# Side-chain swaps in a nanobody designed against a GGDEF domain-containing protein

The starting design was a 115-residue nanobody (VHH) that had no reliably defined position on its target, a GGDEF domain-containing protein from Caldifermentibacillus hisashii. All structures and binding effects described here were computed rather than measured.

Target sequence: MMLDIDYFKSINDQYGHQSGNEILIQMSDLLREIVGNRGTLTRYGGEEFIIILPDVKKEEAIQMGESIRQTIENFSFYMHDNLADERKTISTKITVSIGVASAPADTDNAISLIRYADRALYLGAKRVGRNKVAEKSFLAI

Starting nanobody: QVQLVESGGALVQPGGSLRLSCAASGFTLSDYLTRWYRQAPGKEREWVAGMTPSGRLKSYEDSVKGRFTISRDDARNTVYLQMNSLKPEDTAVYYCNVFEFRNYWGQGTQVTVSS

The two are predicted to dock like this:
């Protein structure tokens, strides 16, 4: 699975990069708890995460993605307004977009697996409204 | 075999309190994401509260925040929902949920809040 935090740039622009880092720490904690020993969580970029689920069918991975998306949507994230004169704690809601690809259903290659998940994320979730789990159906290569 | 059994639902007056229980068998609750959902008549099932496997991170739907508390007793393998300051809009069937690559549901327990 490839996961991206929706509108993360807006959080940084409104509250500062320190506030964005506070969100990333909490997101990492939450994702690590949900994934547990079922798979591997890796931060892929500034606001992107990779979750690898060995020996999991595509349908199960999609339901795991939906469970993650719902949990994050309903989680209250806390940050400080680091651009204000008075440093105060703010509670905020965050959503994520998730792209799912599976081997062997979508590909038999580990590098292509990441690429397919990223394209499912971009084409199937981020471009069609965000806050969604998407699968390979939108690949254009 | 995984089984979830909810209990503790009752009829209460507005402002009252209840504690719901969800006893689990066939797996250890502290290994999984645990959640409470509710379904009012004619409405979709909605998320109410959730707790991570460690019990360290908890989340609540906005309308119940500060009134409801999710907790767990690992020795009894049971998750709880403490409901305080109950309102008529809290009237619903309450469901326990555990996720292990698919959703596992209990049968539900009825909570009715009326004057």
């Amino acid at each position: 699975m490839m996961l991206d935090i929706d509108y993360f740039k807006s959080i940084n622009d409104q509250y500062g990069h320190q506030s964005g880092n506070e969100i990333l720490i909490q997101m990492s904690d939450l994702l690590r708890e949900i994934v547990g020993n079922r798979g591997t969580l890796t931060r892929y970029g500034g606001e992107e995460f990779i979750i690898i689920l060995p020996d999991v069918k595509k349908e199960e991975a999609i339901q795991m993605g939906e469970s993650i998306r719902q949990t994050i949507e309903n989680f209250s994230f806390y940050m400080h307004d680091n651009l204000a004169d008075e440093r105060k704690t703010i509670s905020t809601k965050i959503t994520v977009s998730i792209g799912v690809a599976s081997a062997p259903a979508d590909t038999d290659n580990a590098i292509s697996l990441i690429r397919y998940a990223d394209r499912a994320l971009y084409l199937g979730a981020k471009r069609v409204g965000r806050n969604k789990v998407a699968e390979k159906s939108f690949l254009a290569i | 075999q995984v089984q979830l059994v909810e209990s503790g639902g009752a009829l209460v007056q507005p402002g009252g309190s209840l504690r719901l229980s969800c006893a689990a068998s066939g797996f250890t609750l502290s290994d999984y994401l645990t959640r409470w959902y509710r379904q009012a008549p004619g409405k979709e099932r909605e998320w109410v509260a959730g707790m991570t496997p460690s019990g360290r991170l908890k989340s609540y739907e906005d309308s119940v925040k500060g009134r409801f508390t999710i907790s767990r007793d690992d020795a009894r393998n049971t998750v709880y929902l403490q409901m305080n300051s109950l309102k008529p809009e809290d009237t619903a069937v309450y469901y326990c949920n555990v996720f292990e690559f698919r959703n596992y549901w209990g049968q539900g327990t009825q909570v009715t809040v009326s004057s």

Residues are numbered sequentially along each chain, not by an antibody scheme. Each mutant was made from, and compared with, the best design so far, called the parent.

## 1. L57W

The swap L57W in CDR2 was predicted to stabilize the complex greatly. The nanobody now took a defined position, with Trp57 against target Gln26, Leu30, Phe75 and Phe77 and hydrogen-bonded to Asp29. An indole offers both a broad nonpolar face and an NH donor, which probably suited this mixed surface. The mutant became the parent.

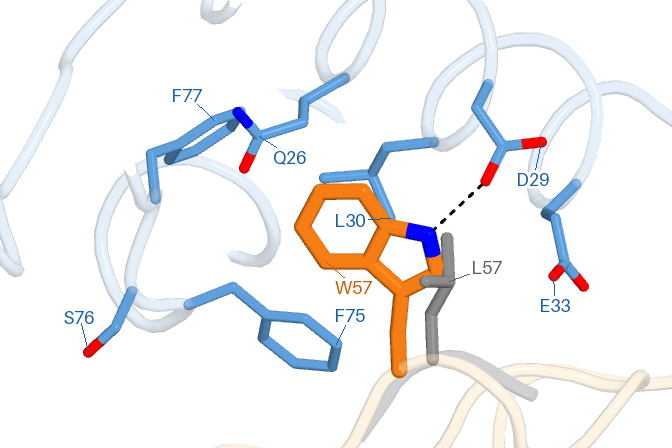
L57W beside target Gln26, Asp29, Leu30, Phe75 and Phe77, with the old side chain gray, the new one orange and target residues blue. In every panel, a dashed line is a polar contact in that particular model; some don't hold up in repeat predictions, and the text doesn't count them.

## 2. T52K

T52K, also in CDR2, was computed to be highly unfavorable. Thr52 had rested against target Glu33 and Phe75, whereas the mutant could not be placed with confidence. Despite the nearby acid, lysine may have been too long for this spot.

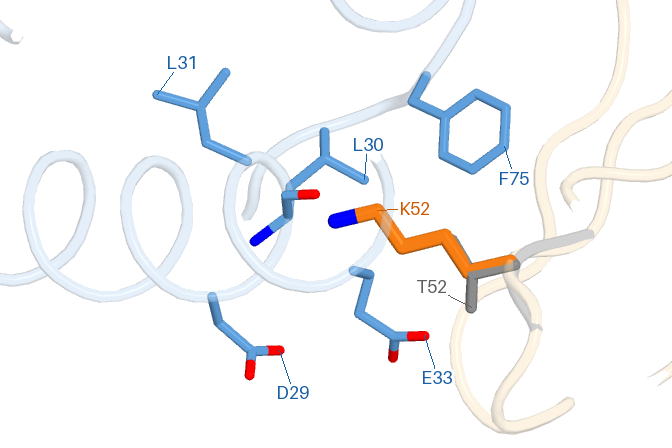
T52K laid onto the parent's pose, near target Asp29, Leu30, Glu33 and Phe75.

## 3. R56K

R56K left the expected affinity about the same. Arg56 of CDR2 had formed salt bridges with target Asp29 and Glu33, while Lys56 only grazed Glu33. Keeping a positive charge near these acids may have sufficed. The parent was retained.

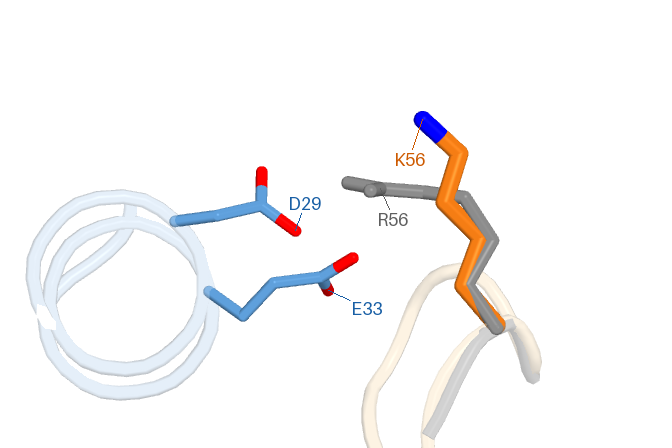
R56K near target Asp29 and Glu33.

## 4. S59E and F99D

The mutant combining S59E in CDR2 with F99D in CDR3 was expected to be a much weaker binder, and its placement became uncertain. Ser59 had touched target Phe75 and hydrogen-bonded to the backbone of Asn74 and Ser76; Phe99 had lain against target Gln63, Met64 and Ser67. Burying a carboxylate at either site could be costly, but the two effects could not be separated.

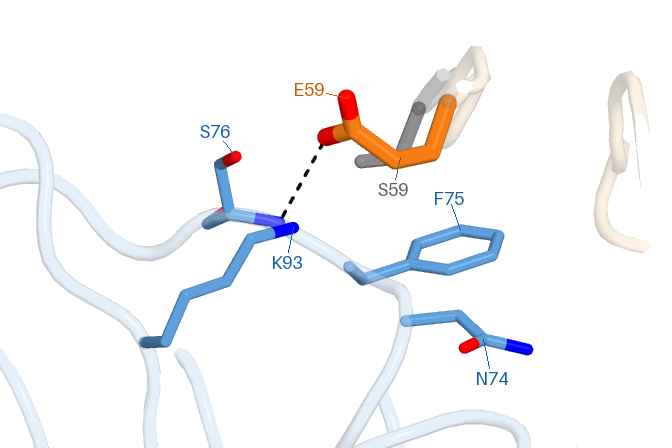
S59E near target Asn74, Phe75, Ser76 and Lys93.

## 5. E100I

E100I in CDR3 was expected to enhance affinity. Glu100's salt bridge to target Arg38 gave way to backbone hydrogen bonds from both Ile100 and Phe99 to that residue. Binder Leu33 also reached target Phe75 and binder Arg35 bonded to Ser67, although Phe101 left target Met64. The loop apparently settled in a way that outweighed the lost charge pair. This mutant became the parent.

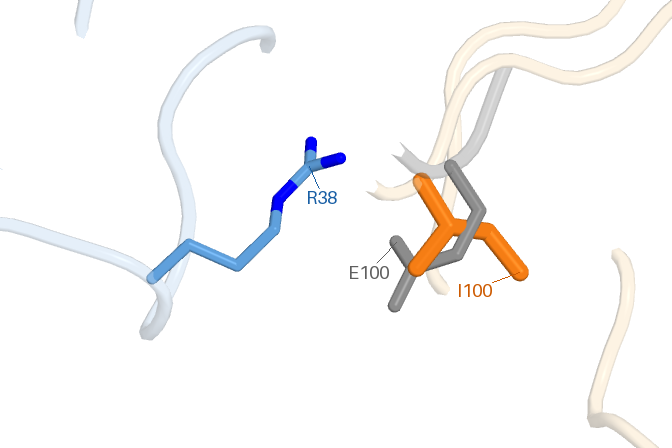
E100I beside target Arg38.

## 6. N103D

N103D was computed to be essentially neutral. Neither asparagine nor aspartate at this CDR3 position kept a lasting contact with the target, which probably explains the indifference to charge. The swap was not kept.

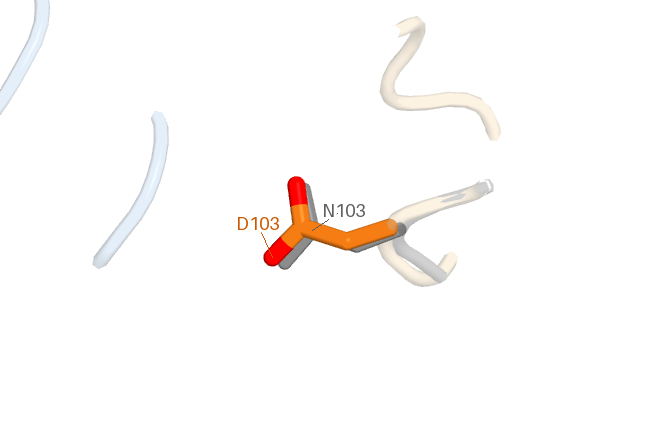
N103D, with no target residue close enough to be drawn.

## 7. W57S

W57S was predicted to destabilize the complex severely, and the nanobody lost its defined position. Serine can donate a hydrogen bond but could hardly cover target Leu30, Phe75 and Phe77 as tryptophan had. Together with the original leucine, it suggested that this site needed a large ring.

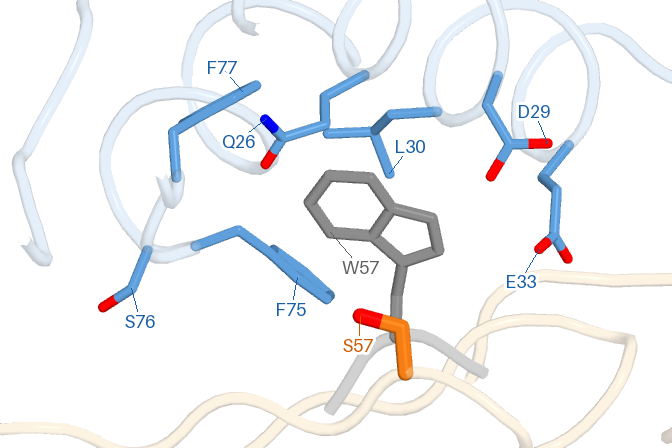
W57S laid onto the parent's pose, near target Gln26, Asp29, Leu30, Phe75 and Phe77.

## 8. I100Y

I100Y was expected to reduce affinity. Tyr100 made only glancing contact with target Arg38, in place of Ile100's backbone hydrogen bond, and binder Leu33 drew away from target Phe75. The bulkier ring may have shifted the loop.

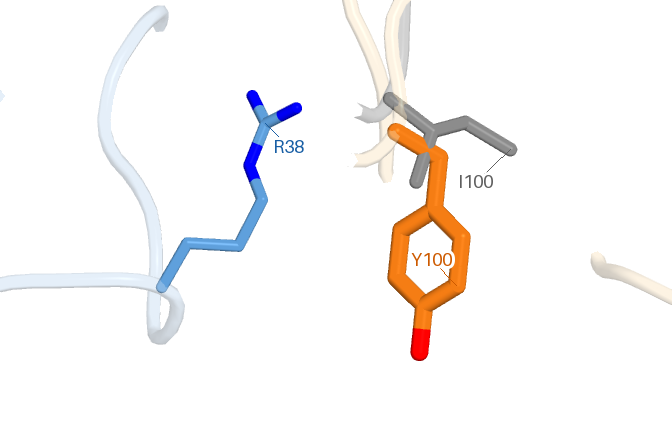
I100Y beside target Arg38.

## 9. S59V

The computed effect of S59V was strongly unfavorable. Ser59 had touched target Phe75, and Val59 added Asn74; binder Asp62 and Lys65 also gained polar contacts with target Lys93 and Ser76, respectively. However, binder Leu33 and Thr52 both left Phe75, and Trp57 traded packing against Gln26 for Asp29. The branched valine may have nudged the nanobody off its central contacts.

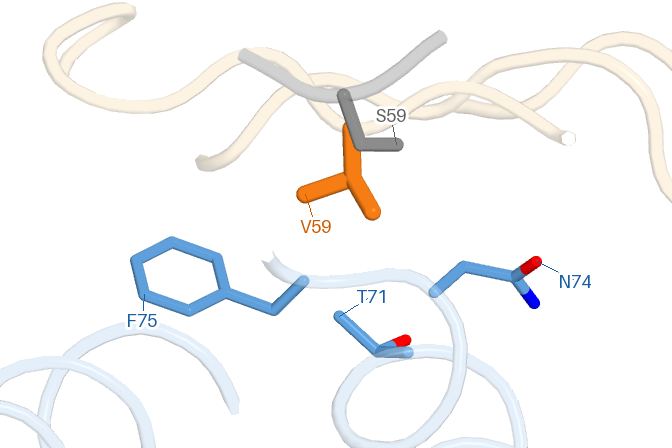
S59V near target Thr71, Asn74 and Phe75.

## 10. S54F

S54F in CDR2 gave what was expected to be a far weaker binder. Ser54 had hydrogen-bonded to target Glu33 through both backbone and side chain. Phe54 kept the backbone bond but could offer the acid only a nonpolar ring, probably a poor substitute for a hydroxyl. The Trp57 bond to target Asp29 and the Leu33 contact with target Phe75 also disappeared.

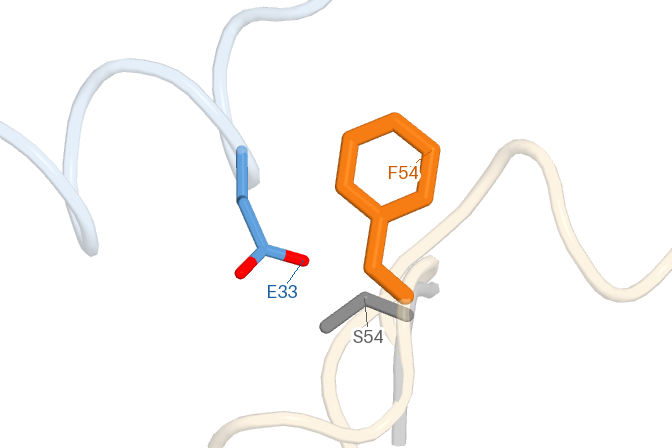
S54F beside target Glu33.

## 11. F99R

A large destabilization of the complex was predicted for F99R. Phe99 had lain along the target helix at Gln63, Met64 and Ser67, with its backbone bonded to Arg38; the mutant had no dependable placement. Arginine probably fitted poorly against the methionine and may have been repelled by Arg38.

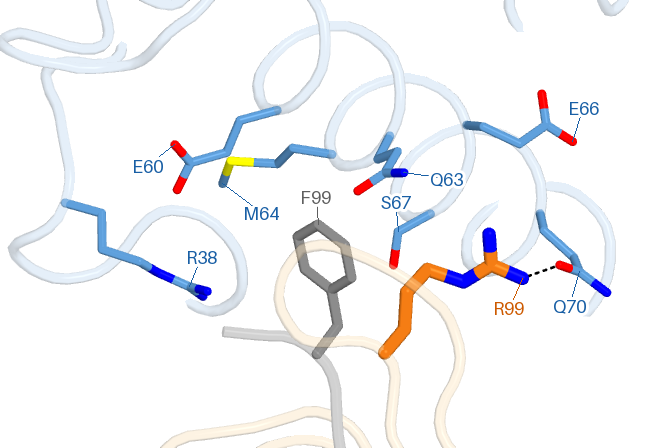
F99R near target Arg38, Gln63, Met64 and Ser67.

## 12. F101Y

F101Y in CDR3 made little difference to the predicted stability of the complex. Phe101 had leaned on target Arg38 and Val56, whereas Tyr101 merely brushed Glu60 and Gln63. The ring's exact placement therefore seemed to matter little, and the parent was retained.

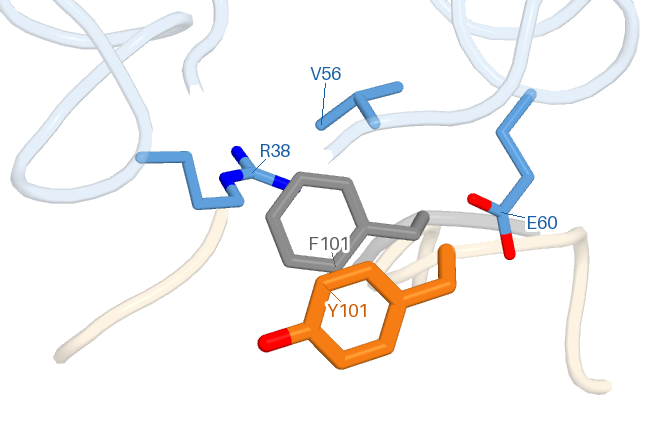
F101Y near target Arg38, Val56 and Glu60.

## 13. R56M

R56M was expected to reduce affinity sharply, and no reliable binding arrangement remained. Methionine is long and flexible but cannot form Arg56's salt bridges with target Asp29 and Glu33. Since lysine had been tolerated, positive charge appeared to be the important feature.

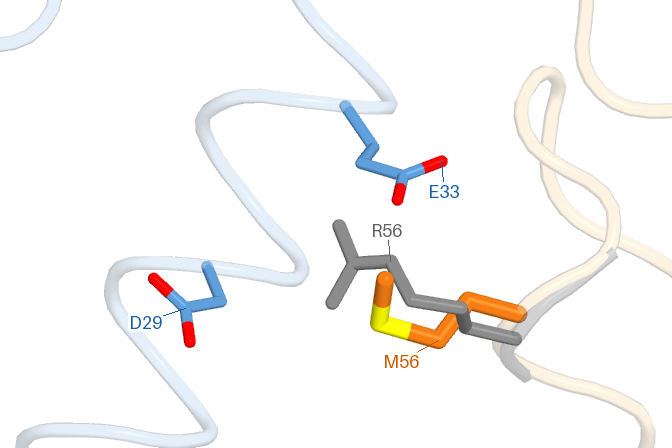
R56M near target Asp29 and Glu33.

## 14. I100F and F101H

Together, I100F and F101H were computed to be unfavorable. Phe100 kept the backbone bond to target Arg38, but His101 left Arg38 and Val56 and only skimmed Glu60 and Gln63. Binder Phe99 and Arg35 lost their bonds to target Arg38 and Ser67, respectively, while Ser59 gained one to the Ser76 backbone. The result echoed I100Y, although neither swap could be blamed individually.

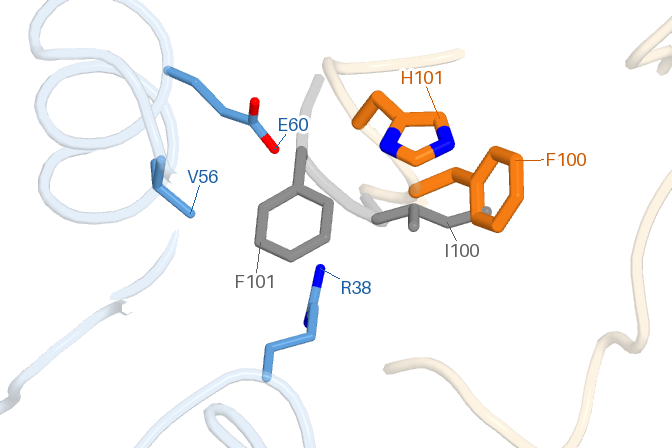
I100F and F101H near target Arg38, Val56 and Glu60.

## 15. R56K and S59R

The mutant pairing R56K with S59R was expected to be a stronger binder. Lys56 kept the salt bridge to target Asp29 but not Glu33. Like Ser59, Arg59 touched target Phe75, but it also reached Tyr78 and bonded to the Ser76 backbone. Binder Lys65 gained a hydrogen bond to Tyr78 and Phe101 met target Glu60, while Thr52 left Phe75. R56K alone had been neutral in an earlier parent, so arginine's reach was the likelier source of the gain. Both swaps were carried forward.

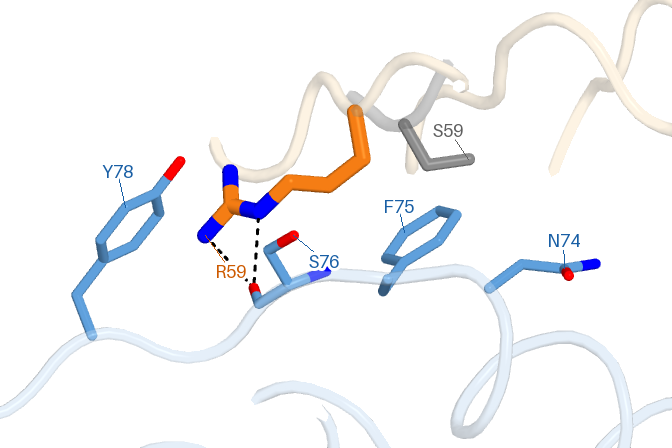
S59R near target Asn74, Phe75, Ser76 and Tyr78.

## 16. G50T

G50T in CDR2 was predicted to destabilize the complex markedly. Gly50 had lain just within reach of target Phe75, and Thr50 made no persistent contact. Binder Leu33 and Trp47 both lost Phe75, with Leu33 moving to target Ile34, and Trp57 touched Asp29 without its hydrogen bond. Glycine probably left room that Phe75 needed.

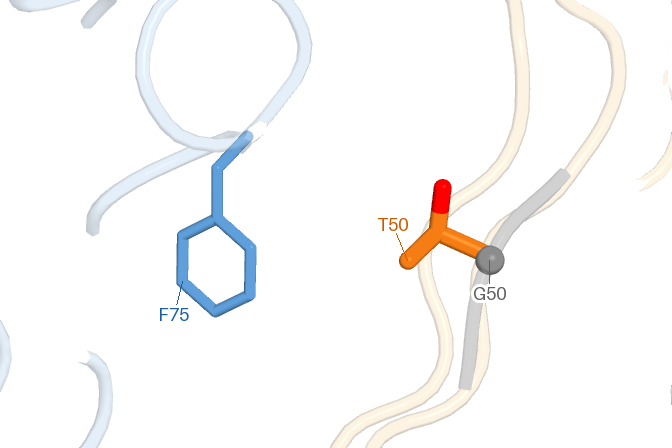
G50T beside target Phe75.

## What the predictions favor

The best design was mutant 15, carrying L57W, E100I, R56K and S59R. It had a confidently modelled interface and was expected to be a far stronger binder than the start.

Final nanobody: QVQLVESGGALVQPGGSLRLSCAASGFTLSDYLTRWYRQAPGKEREWVAGMTPSGKWKRYEDSVKGRFTISRDDARNTVYLQMNSLKPEDTAVYYCNVFIFRNYWGQGTQVTVSS

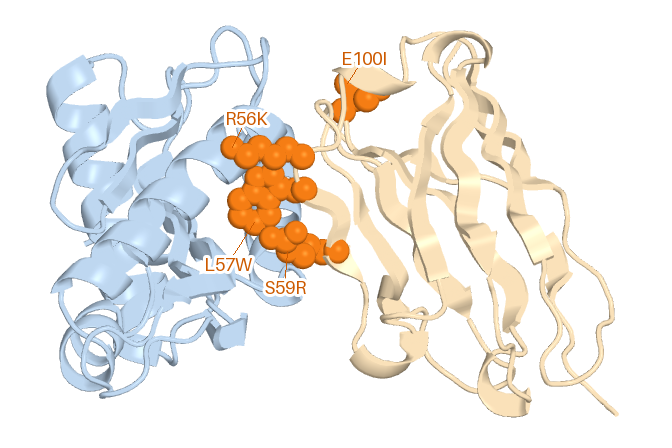
The final complex, with the target pale blue, the binder pale orange and side chains that differ from the start as orange spheres.

The predictions favored enclosing target Phe75 with binder Leu33, Trp47, Trp57 and Arg59, with glycine at position 50 leaving space. Trp57, whose ring also covered target Leu30 and Phe77, gave the largest gain. The acidic target pair Asp29 and Glu33 called for a positive charge at binder position 56 and small hydroxyl side chains at 52 and 54. In CDR3, the models preferred phenylalanine at 99 against target Met64, and isoleucine at 100 with its backbone bonded to target Arg38.

The predictions argued against a small side chain at 57, charge at 99, loss of charge at 56, valine at 59, added bulk at 50, 52 or 54, and probably aromatic rings at 100. Tyrosine at 101 and aspartate at 103 were tolerated but brought no computed benefit.